# Side-chain replacements in a minibinder against a Photorhabdus antitoxin domain

The target is an antitoxin Xre/MbcA/ParS-like toxin-binding domain-containing protein from Photorhabdus, possibly just one domain of it.

Target sequence: MYHFDKYKERNVACRENAGFVLSAEESERVTRLIRVFDAAVQLFGGNKNEAWTWLKSPVKGVGGVTPMSLIATESGALEVLDLIGRLEHGVFS

Starting binder, 86 residues: LNALDRFHIALESLIMDMSILREDLPNLSKEEVDRRVDGLVRRALYWQSKATTPEQKEVAEEAYELLKAFVDRVMAKVEEREAAAQ

Predicted starting complex, target first:
Amino acid sequence: MYHFDKYKERNVACRENAGFVLSAEESERVTRLIRVFDAAVQLFGGNKNEAWTWLKSPVKGVGGVTPMSLIATESGALEVLDLIGRLEHGVFS
Amino acid sequence: LNALDRFHIALESLIMDMSILREDLPNLSKEEVDRRVDGLVRRALYWQSKATTPEQKEVAEEAYELLKAFVDRVMAKVEEREAAAQ
């Protein structure tokens, strides 16, 4: 309980000197997830709940891991985007 | 995606990175853990500062409370590890 308050105080003071900005790495993680989620929502016809469920579920198309776990890296996120593209455009026609 | 969806995405991104830190914990030094935690806390505070609607504030508050509990547990484990090594 007490550890968080120390980090909070340190970061509030830091941000007031430098402004409220995310680092490039922090921003990239959020942006990466936004891109993948947007693509997954499109895959499921606009159904956000199905997209979230899919992202958190093991998927054979990426070797039985969750797509969410792959988004931790840029290369994993690209793999997920590629899979979504294949599911949307190629495999079912 | 609407603005509320982006707050939910930020929450999920934070949860993902907390899980990664938990898995990495045995292999990280105290200094590396401190840096990772510092970044997570900064992200949570950032999203709180951006919340304007009640729904956005609720999501940002959920992220904040999850992280608070997580940081306390992780840093307690690090302190136990450091104490046992002495």

All structures and outcomes here are predictions, and real binding may differ.

The binder has three helices. Helix 1 lies against target Leu33, Ile34, Trp52 and Ile71, with salt bridges to Arg29, Lys48 and Lys56. Helices 2 and 3 hold the target's N-terminal stretch around His3, Phe4 and Tyr7, and helix 2 also reaches target Phe20 and Glu26.

Replacements are always in the binder, and each design is compared with the baseline, the best design so far.

## Ser13Thr + Gly39Ser + Arg42Asn + Tyr64Glu

Ser13 grazes target Arg29, Val30 and Leu33, and Gly39 grazes Glu26. Arg42 hydrogen-bonds to target Asn11, while Tyr64 rests on Phe4 and hydrogen-bonds to Lys8. The set is computed to be favorable and becomes the baseline.

Thr13 packs against the residues serine only skimmed. Glu64 keeps target Phe4 and forms a salt bridge with Lys8, Asn42 bonds to the Val21 backbone, and Ser39 has no lasting contact. The extra methyl and the charge pair may both help, but neither is tested alone.

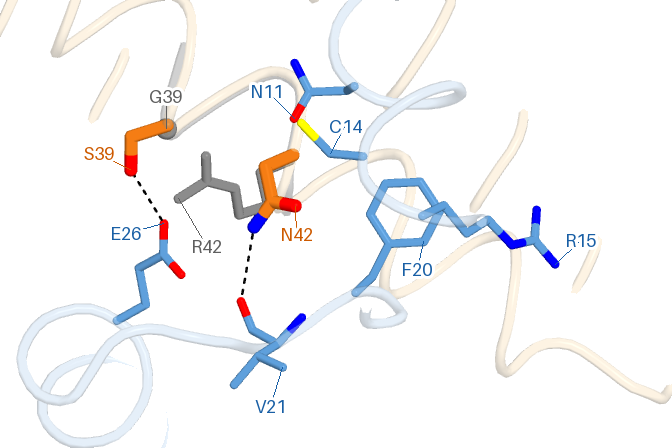
Arg42Asn and Gly39Ser near target Asn11, Phe20, Val21 and Glu26, with old side chains gray, new ones orange and target residues blue. These views use one predicted model apiece and draw its polar contacts as dashes; the text follows the consensus of the predictions, so the two can differ.

## Gln56Glu

Gln56, in helix 3, has no stable contact with the target. This replacement is computed to be favorable and is kept.

Glu56 is also off the interface. Elsewhere, binder His8 meets target Trp52 and binder Ile20 meets Arg29, while some other packing is lost. These shifts offer no clear explanation.

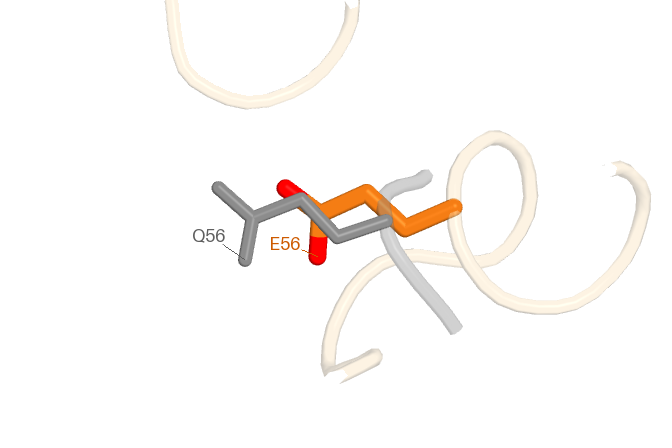
Gln56Glu, with no target residue close enough to draw.

## Asn2Ser

Asn2, in the binder's opening loop, only brushes target Lys48. The change is computed to be unfavorable, so the baseline stands.

Ser2 brushes the same lysine. The recently gained His8 and Ile20 contacts disappear and others form along helix 2, but nothing local accounts for the result.

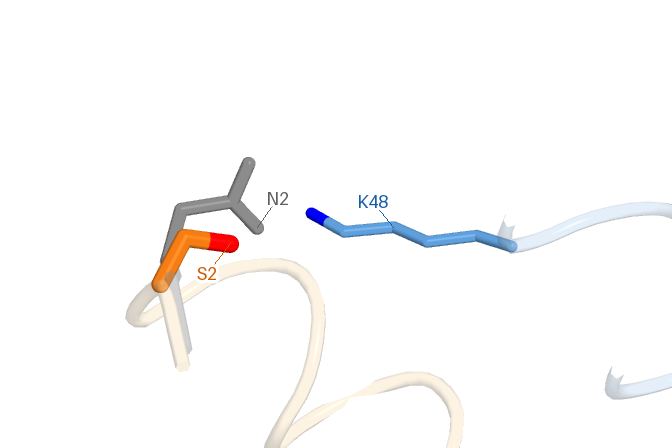
Asn2Ser beside target Lys48.

## Asp5Asn + Asp17Glu + Asn42Phe

Asp5 pairs with target Lys48, Asp17 pairs with Arg29 while sitting near Glu26, and Asn42 now rests on Phe20. Together, the replacements are computed to be unfavorable and are dropped.

Asn5 touches target Phe37 and Lys48 without a salt bridge. Glu17 keeps its bridge but presses against the negative Glu26, and Phe42 contacts Asn11 and Phe20. The poorer charge matching may outweigh the added packing.

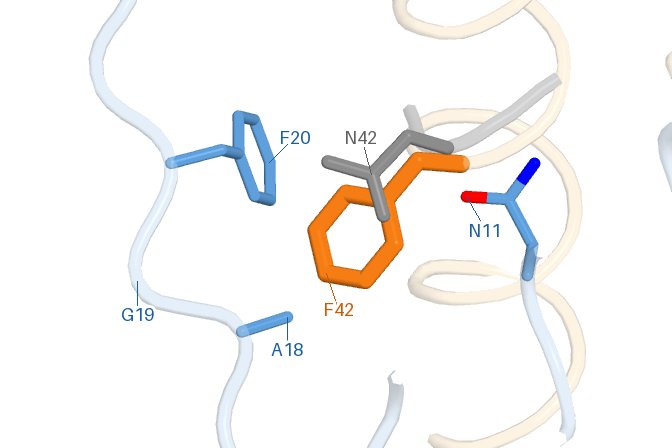
Asn42Phe near target Asn11 and Phe20.

## Ile20Thr + Arg43Asn + Leu45Tyr + Asp72Glu

Ile20 leans on target Arg29, and Arg43 lies across Phe20 and Leu22 while pairing with Glu26. Leu45 contacts target Lys8 and Asn11, and Asp72 bonds to the backbone of His3 and Phe4. This design is computed to be unfavorable and is set aside.

Tyr45 additionally reaches target Phe4, and Glu72 reaches Met1 and the Tyr2 backbone. However, the shorter Thr20 and Asn43 scarcely meet the target, and the lost packing and salt bridge are plausible costs.

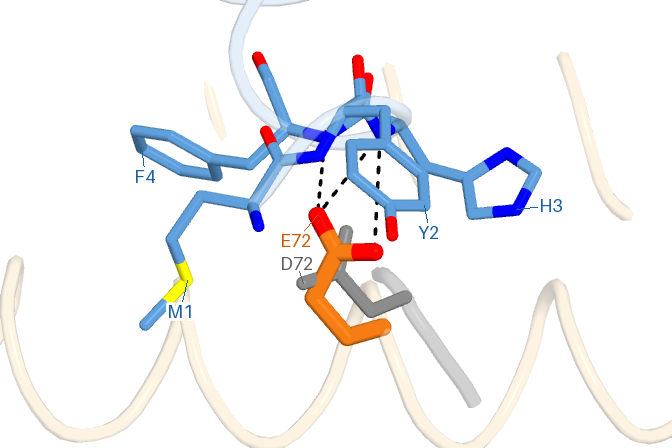
Asp72Glu beside target Met1, Tyr2, His3 and Phe4.

## Leu1His + Ile9Phe + Glu12Arg + Asp72Thr

Leu1 sits on target Ile34 and Phe37, and Ile9 fits among Leu33, Ile34 and Trp52. Glu12 contacts target Trp52 and Met68 and pairs with Lys56, while Asp72 holds the N-terminal backbone. The combination is computed to be strongly unfavorable and is discarded.

No reliable pose emerges, so the new contacts are unknown. Arginine could repel target Lys56, and phenylalanine could overfill the space that suits isoleucine.

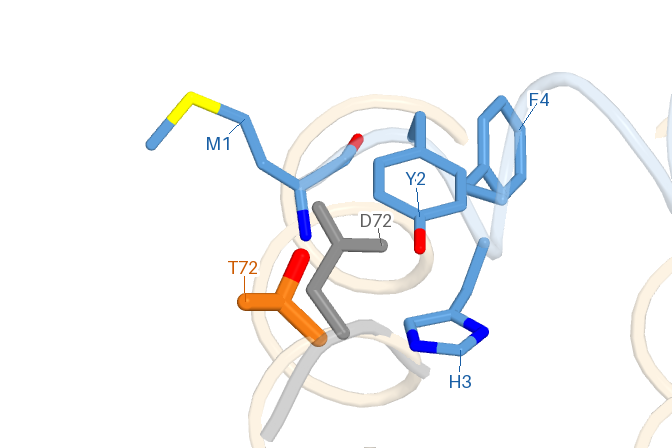
Asp72Thr near target Met1 through Phe4, with the variant laid onto the earlier design's pose.

## Trp47Tyr

Trp47, in helix 2, makes no persistent target contact. The smaller aromatic is computed to be favorable and joins the baseline.

Tyr47 makes none either. An effect within the binder's own fold is possible, but the interface does not explain the gain.

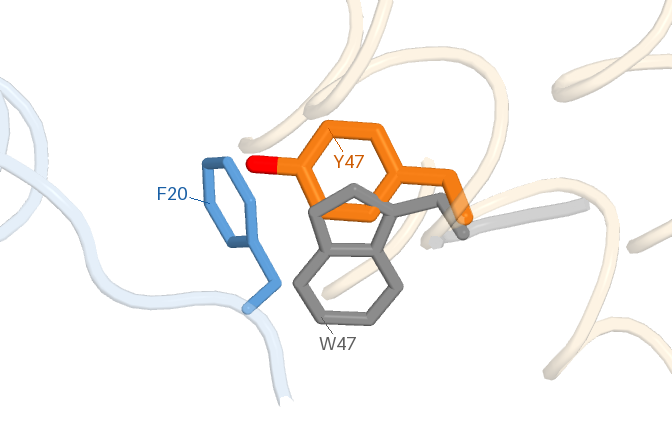
Trp47Tyr, with target Phe20 nearby.

## Leu1Ile + His8Lys + Asp34Ala + Arg43Gln

Leu1 contacts target Ile34 and Phe37, and His8 lies against Trp52. Asp34 bonds to target Tyr7 and pairs with Arg10, while Arg43 spans Phe20, Leu22 and Glu26. These changes are computed to be highly unfavorable, leaving the baseline in place.

The binder's placement becomes uncertain. Removing the charges that pair with target Arg10 and Glu26 is a reasonable suspect, though the other replacements may contribute.

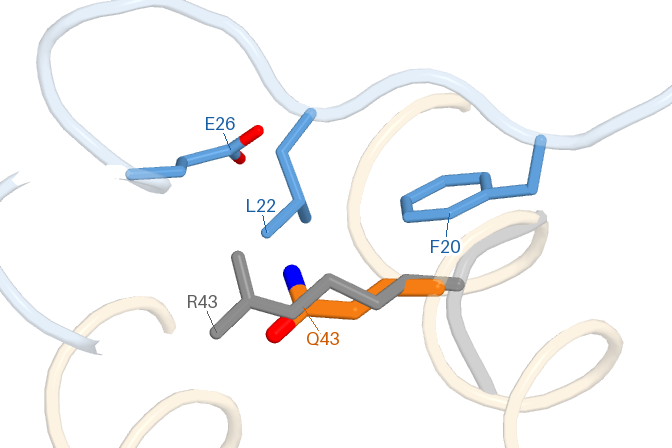
Arg43Gln near target Phe20, Leu22 and Glu26, with the variant overlaid on the earlier design's pose.

## Asn2Ser + Leu11Lys + Glu58Ala

Asn2 grazes target Lys48, while Leu11 and Glu58 have no regular partners on the target. The trio is computed to be favorable and is carried forward.

Ser2 still grazes Lys48, Ala58 stays clear, and Lys11 approaches the like-charged target Lys56, none of which explains the improvement. Asn2Ser alone was unfavorable on an earlier baseline, so its inclusion is no evidence that it helps.

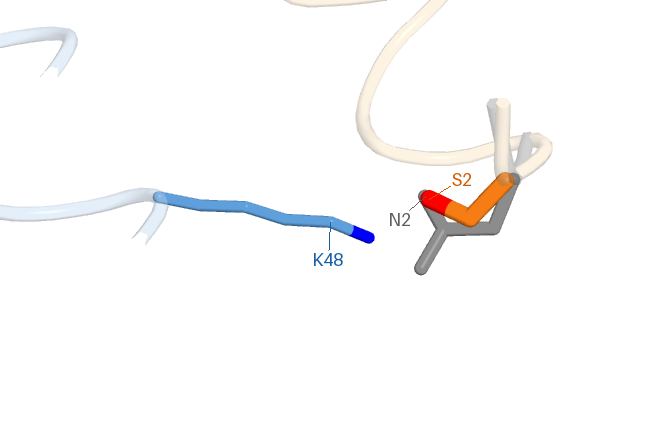
Asn2Ser next to target Lys48.

## Leu1Met

Leu1 rests on target Ile34 and Phe37. Methionine is computed to be about neutral and is not adopted here.

Binder Met1 retains only the Phe37 contact, suggesting that touching Ile34 from this loop matters little.

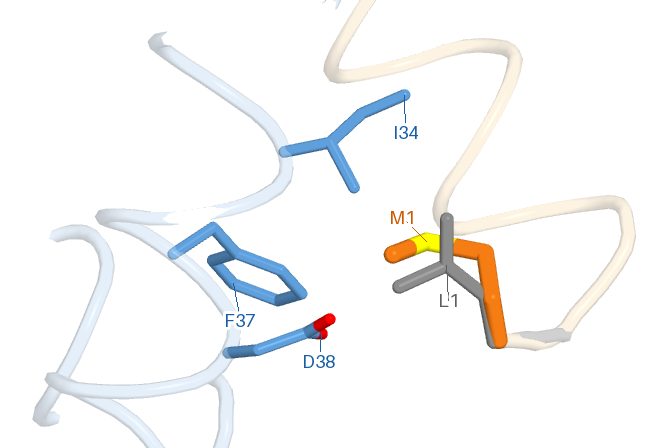
Leu1Met near target Ile34, Phe37 and Asp38.

## Ile9Phe + Glu12Met + Leu66Ala + Met75Asp

Ile9 nestles among target Leu33, Ile34 and Trp52, and Glu12 contacts Trp52, Met68 and its charge partner Lys56. Met75 covers target His3, while Leu66 is off the interface. The result is computed to be very unfavorable, and nothing is kept.

There is no trustworthy pose. As in the earlier Ile9Phe design, a bulkier position 9 comes with the loss of Glu12, so their effects cannot be separated. Shrinking Leu66 might also loosen the binder's fold.

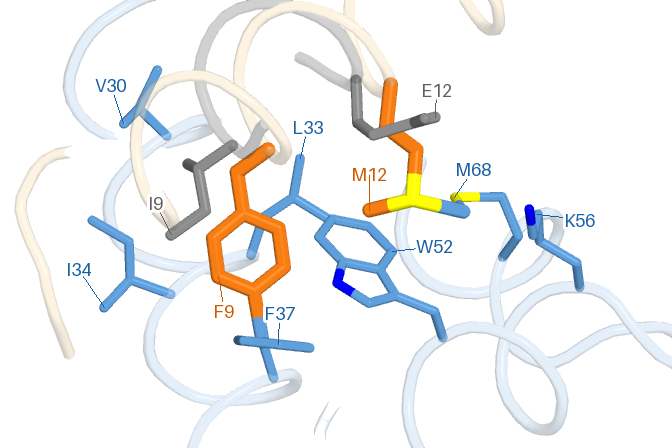
Ile9Phe and Glu12Met near target Leu33, Ile34, Trp52, Lys56 and Met68.

## Leu1Met + Ile15Lys + Met16Leu + Val74Leu

Leu1 contacts target Ile34 and Phe37, and Met16 contacts Met68 and Ile71. Ile15 and Val74 have no consistent target contact. This group is computed to be favorable and becomes the baseline.

Leu16 keeps target Ile71 and trades Met68 for Arg29 and Ala72. Binder Met1 again touches Phe37, while Lys15 and Leu74 remain off the interface. Branched leucine may fit this patch better, although it is not tested alone.

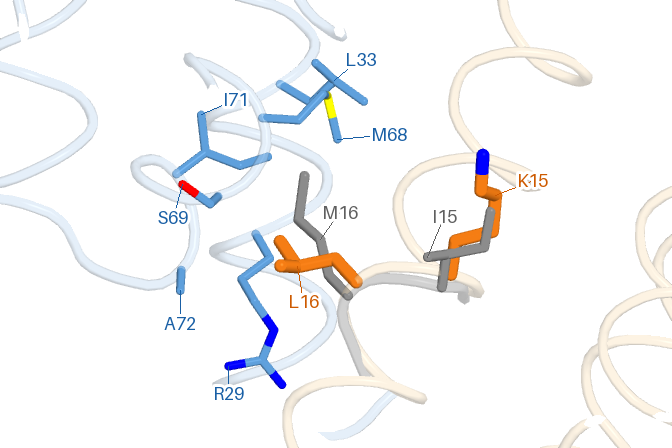
Met16Leu and Ile15Lys near target Arg29, Met68, Ile71 and Ala72.

## Ile20Tyr + Ser39Phe + Arg43Leu + Lys68Tyr

Ile20 rests on target Arg29, and Ser39 skims Phe20 and Glu26. Arg43 contacts target Phe20 and Leu22 and pairs with Glu26, while Lys68 lies on Phe4. The design is computed to be markedly unfavorable and is dropped.

Tyr20 adds target Ala72, and Tyr68 adds target Met1. Phe39 and Leu43 both press on Phe20 and Glu26. Surrounding that carboxylate with nonpolar groups while removing its charge partner is probably costly.

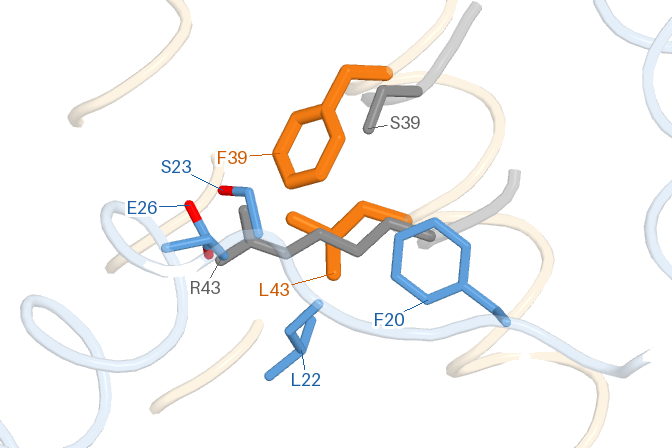
Arg43Leu and Ser39Phe near target Phe20, Leu22 and Glu26.

## Val41Ile + Leu67Phe + Lys68Val

All three original residues contact target Phe4, and Val41 also meets Tyr7. Reshaping this cluster is computed to be unfavorable, so the baseline holds.

The new side chains keep the same partners, but binder Asn42 leaves target Phe20 and binder Glu79 loses its hydrogen bond to His3. Altered bulk around Phe4 may nudge the helices out of position.

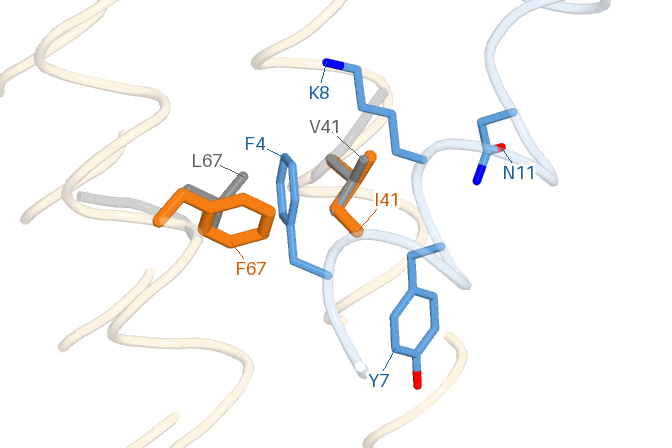
Val41Ile and Leu67Phe near target Phe4 and Tyr7.

## Glu12Ile

Glu12 lies against target Trp52, Met68 and Lys56, forming a salt bridge with the lysine. This single replacement is computed to be strongly unfavorable and is not kept.

Ile12 touches only Trp52, and binder His8 loses its contact with that ring. Glutamate probably supplies both the reach and the charge this site needs, which fits the poor results of the designs carrying arginine or methionine here.

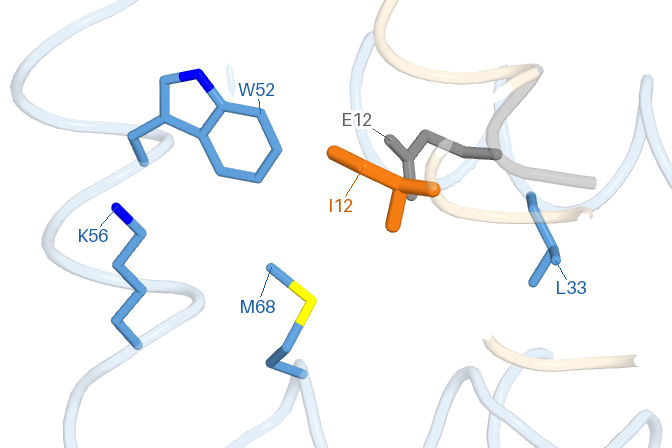
Glu12Ile near target Leu33, Trp52, Lys56 and Met68.

## Thr13Trp + Asp72Trp + Met75His

Thr13 sits against target Val30 and Leu33, Asp72 bonds to the His3 and Phe4 backbone, and Met75 covers His3. The set is computed to be highly unfavorable and is discarded.

The complex has no dependable pose. Tryptophan may be too large at position 13, and at 72 it cannot accept backbone hydrogen bonds as aspartate does.

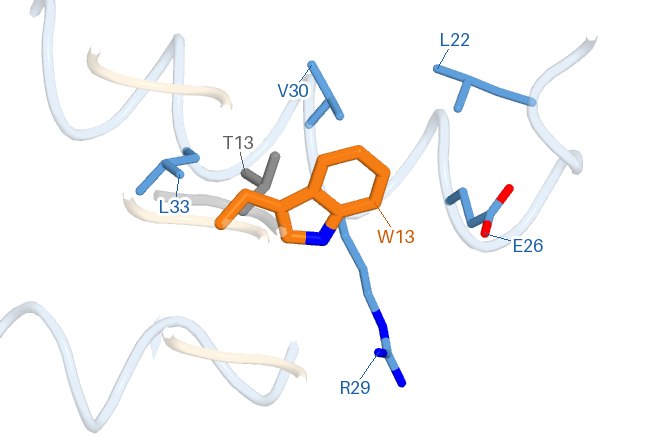
Thr13Trp near target Glu26, Arg29, Val30 and Leu33.

## Asp34Arg + Asp38Ala + Arg43Ala + Met75Leu

Asp34 and Asp38 both contact target Tyr7 and pair with Arg10, hydrogen-bonding to Tyr7 and Asn11 respectively. Arg43 spans target Phe20, Leu22 and Glu26, and Met75 rests on His3. These replacements are computed to be unfavorable, and the baseline remains.

Arg34 hardly reaches target Tyr7. Ala38 keeps only Tyr7, Ala43 only Glu26, and Leu75 stays on His3. Losing the salt bridges of helix 2 is the likeliest cost.

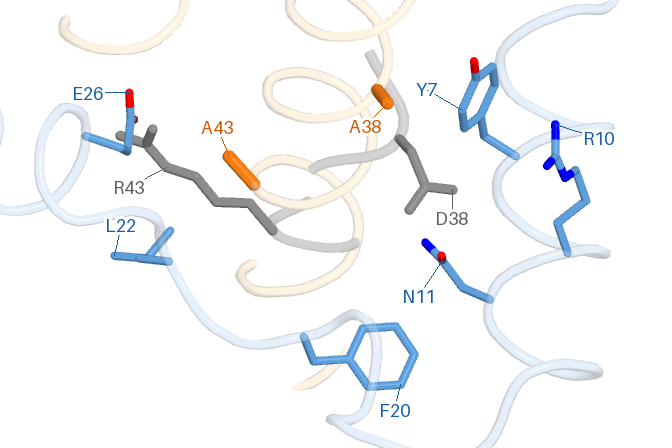
Arg43Ala and Asp38Ala near target Tyr7, Arg10, Asn11 and Glu26.

## Leu45Met

Leu45 lies against target Lys8 and Asn11. The replacement is computed to be essentially neutral and is not carried forward.

Met45 keeps both partners and also reaches target Val12. The site seems to accept either aliphatic side chain, with no evident reward for the extra reach.

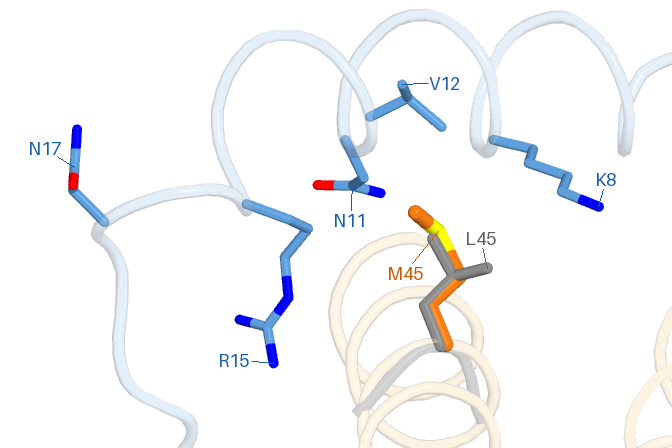
Leu45Met near target Lys8, Asn11 and Val12.

## The final design and what the predictions favor

The best design is the one produced by Leu1Met + Ile15Lys + Met16Leu + Val74Leu. It also carries Asn2Ser, Leu11Lys, Ser13Thr, Gly39Ser, Arg42Asn, Trp47Tyr, Gln56Glu, Glu58Ala and Tyr64Glu. It is computed to be far more favorable than the start, with a confidently predicted interface.

Final sequence: MSALDRFHIAKETLKLDMSILREDLPNLSKEEVDRRVDSLVNRALYYQSKATTPEEKAVAEEAEELLKAFVDRLMAKVEEREAAAQ

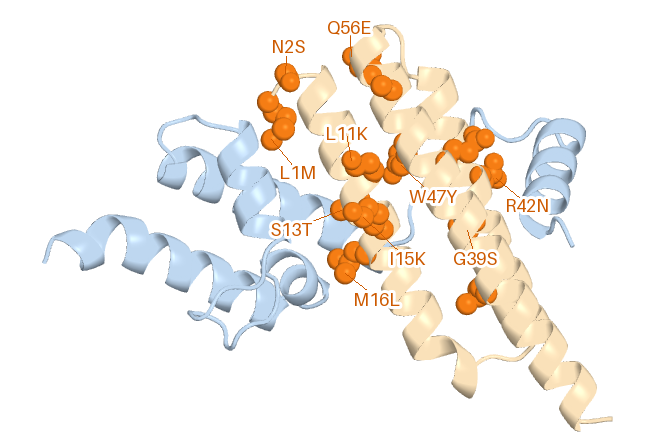
The final complex, with the target pale blue, the binder pale orange and side chains that differ from the start as orange spheres.

The predictions favor modest hydrophobic side chains framed by matched charges. On helix 1, binder Ile9, Thr13 and Leu16 cover the target surface from Val30, Leu33 and Ile34 to Trp52 and Ile71. Glu12, facing target Lys56, has the clearest individual support, and Asp5 and Asp17 supply acids for target Lys48 and Arg29.

On helices 2 and 3, the favored arrangement puts Val41, Leu67 and Val71 around target Phe4, with Asp72 accepting backbone hydrogen bonds. Acids at binder 34 and 38 meet target Arg10, Glu64 meets Lys8, and Arg43 meets Glu26. Most of this evidence comes from grouped replacements, so individual contributions remain uncertain.

Binder positions 1 and 45 tolerate leucine or methionine, and positions off the interface, such as 47 and 56, can matter too. The predictions argue against removing salt bridges, putting large aromatics at 9 or 13, and surrounding target Glu26 with nonpolar side chains.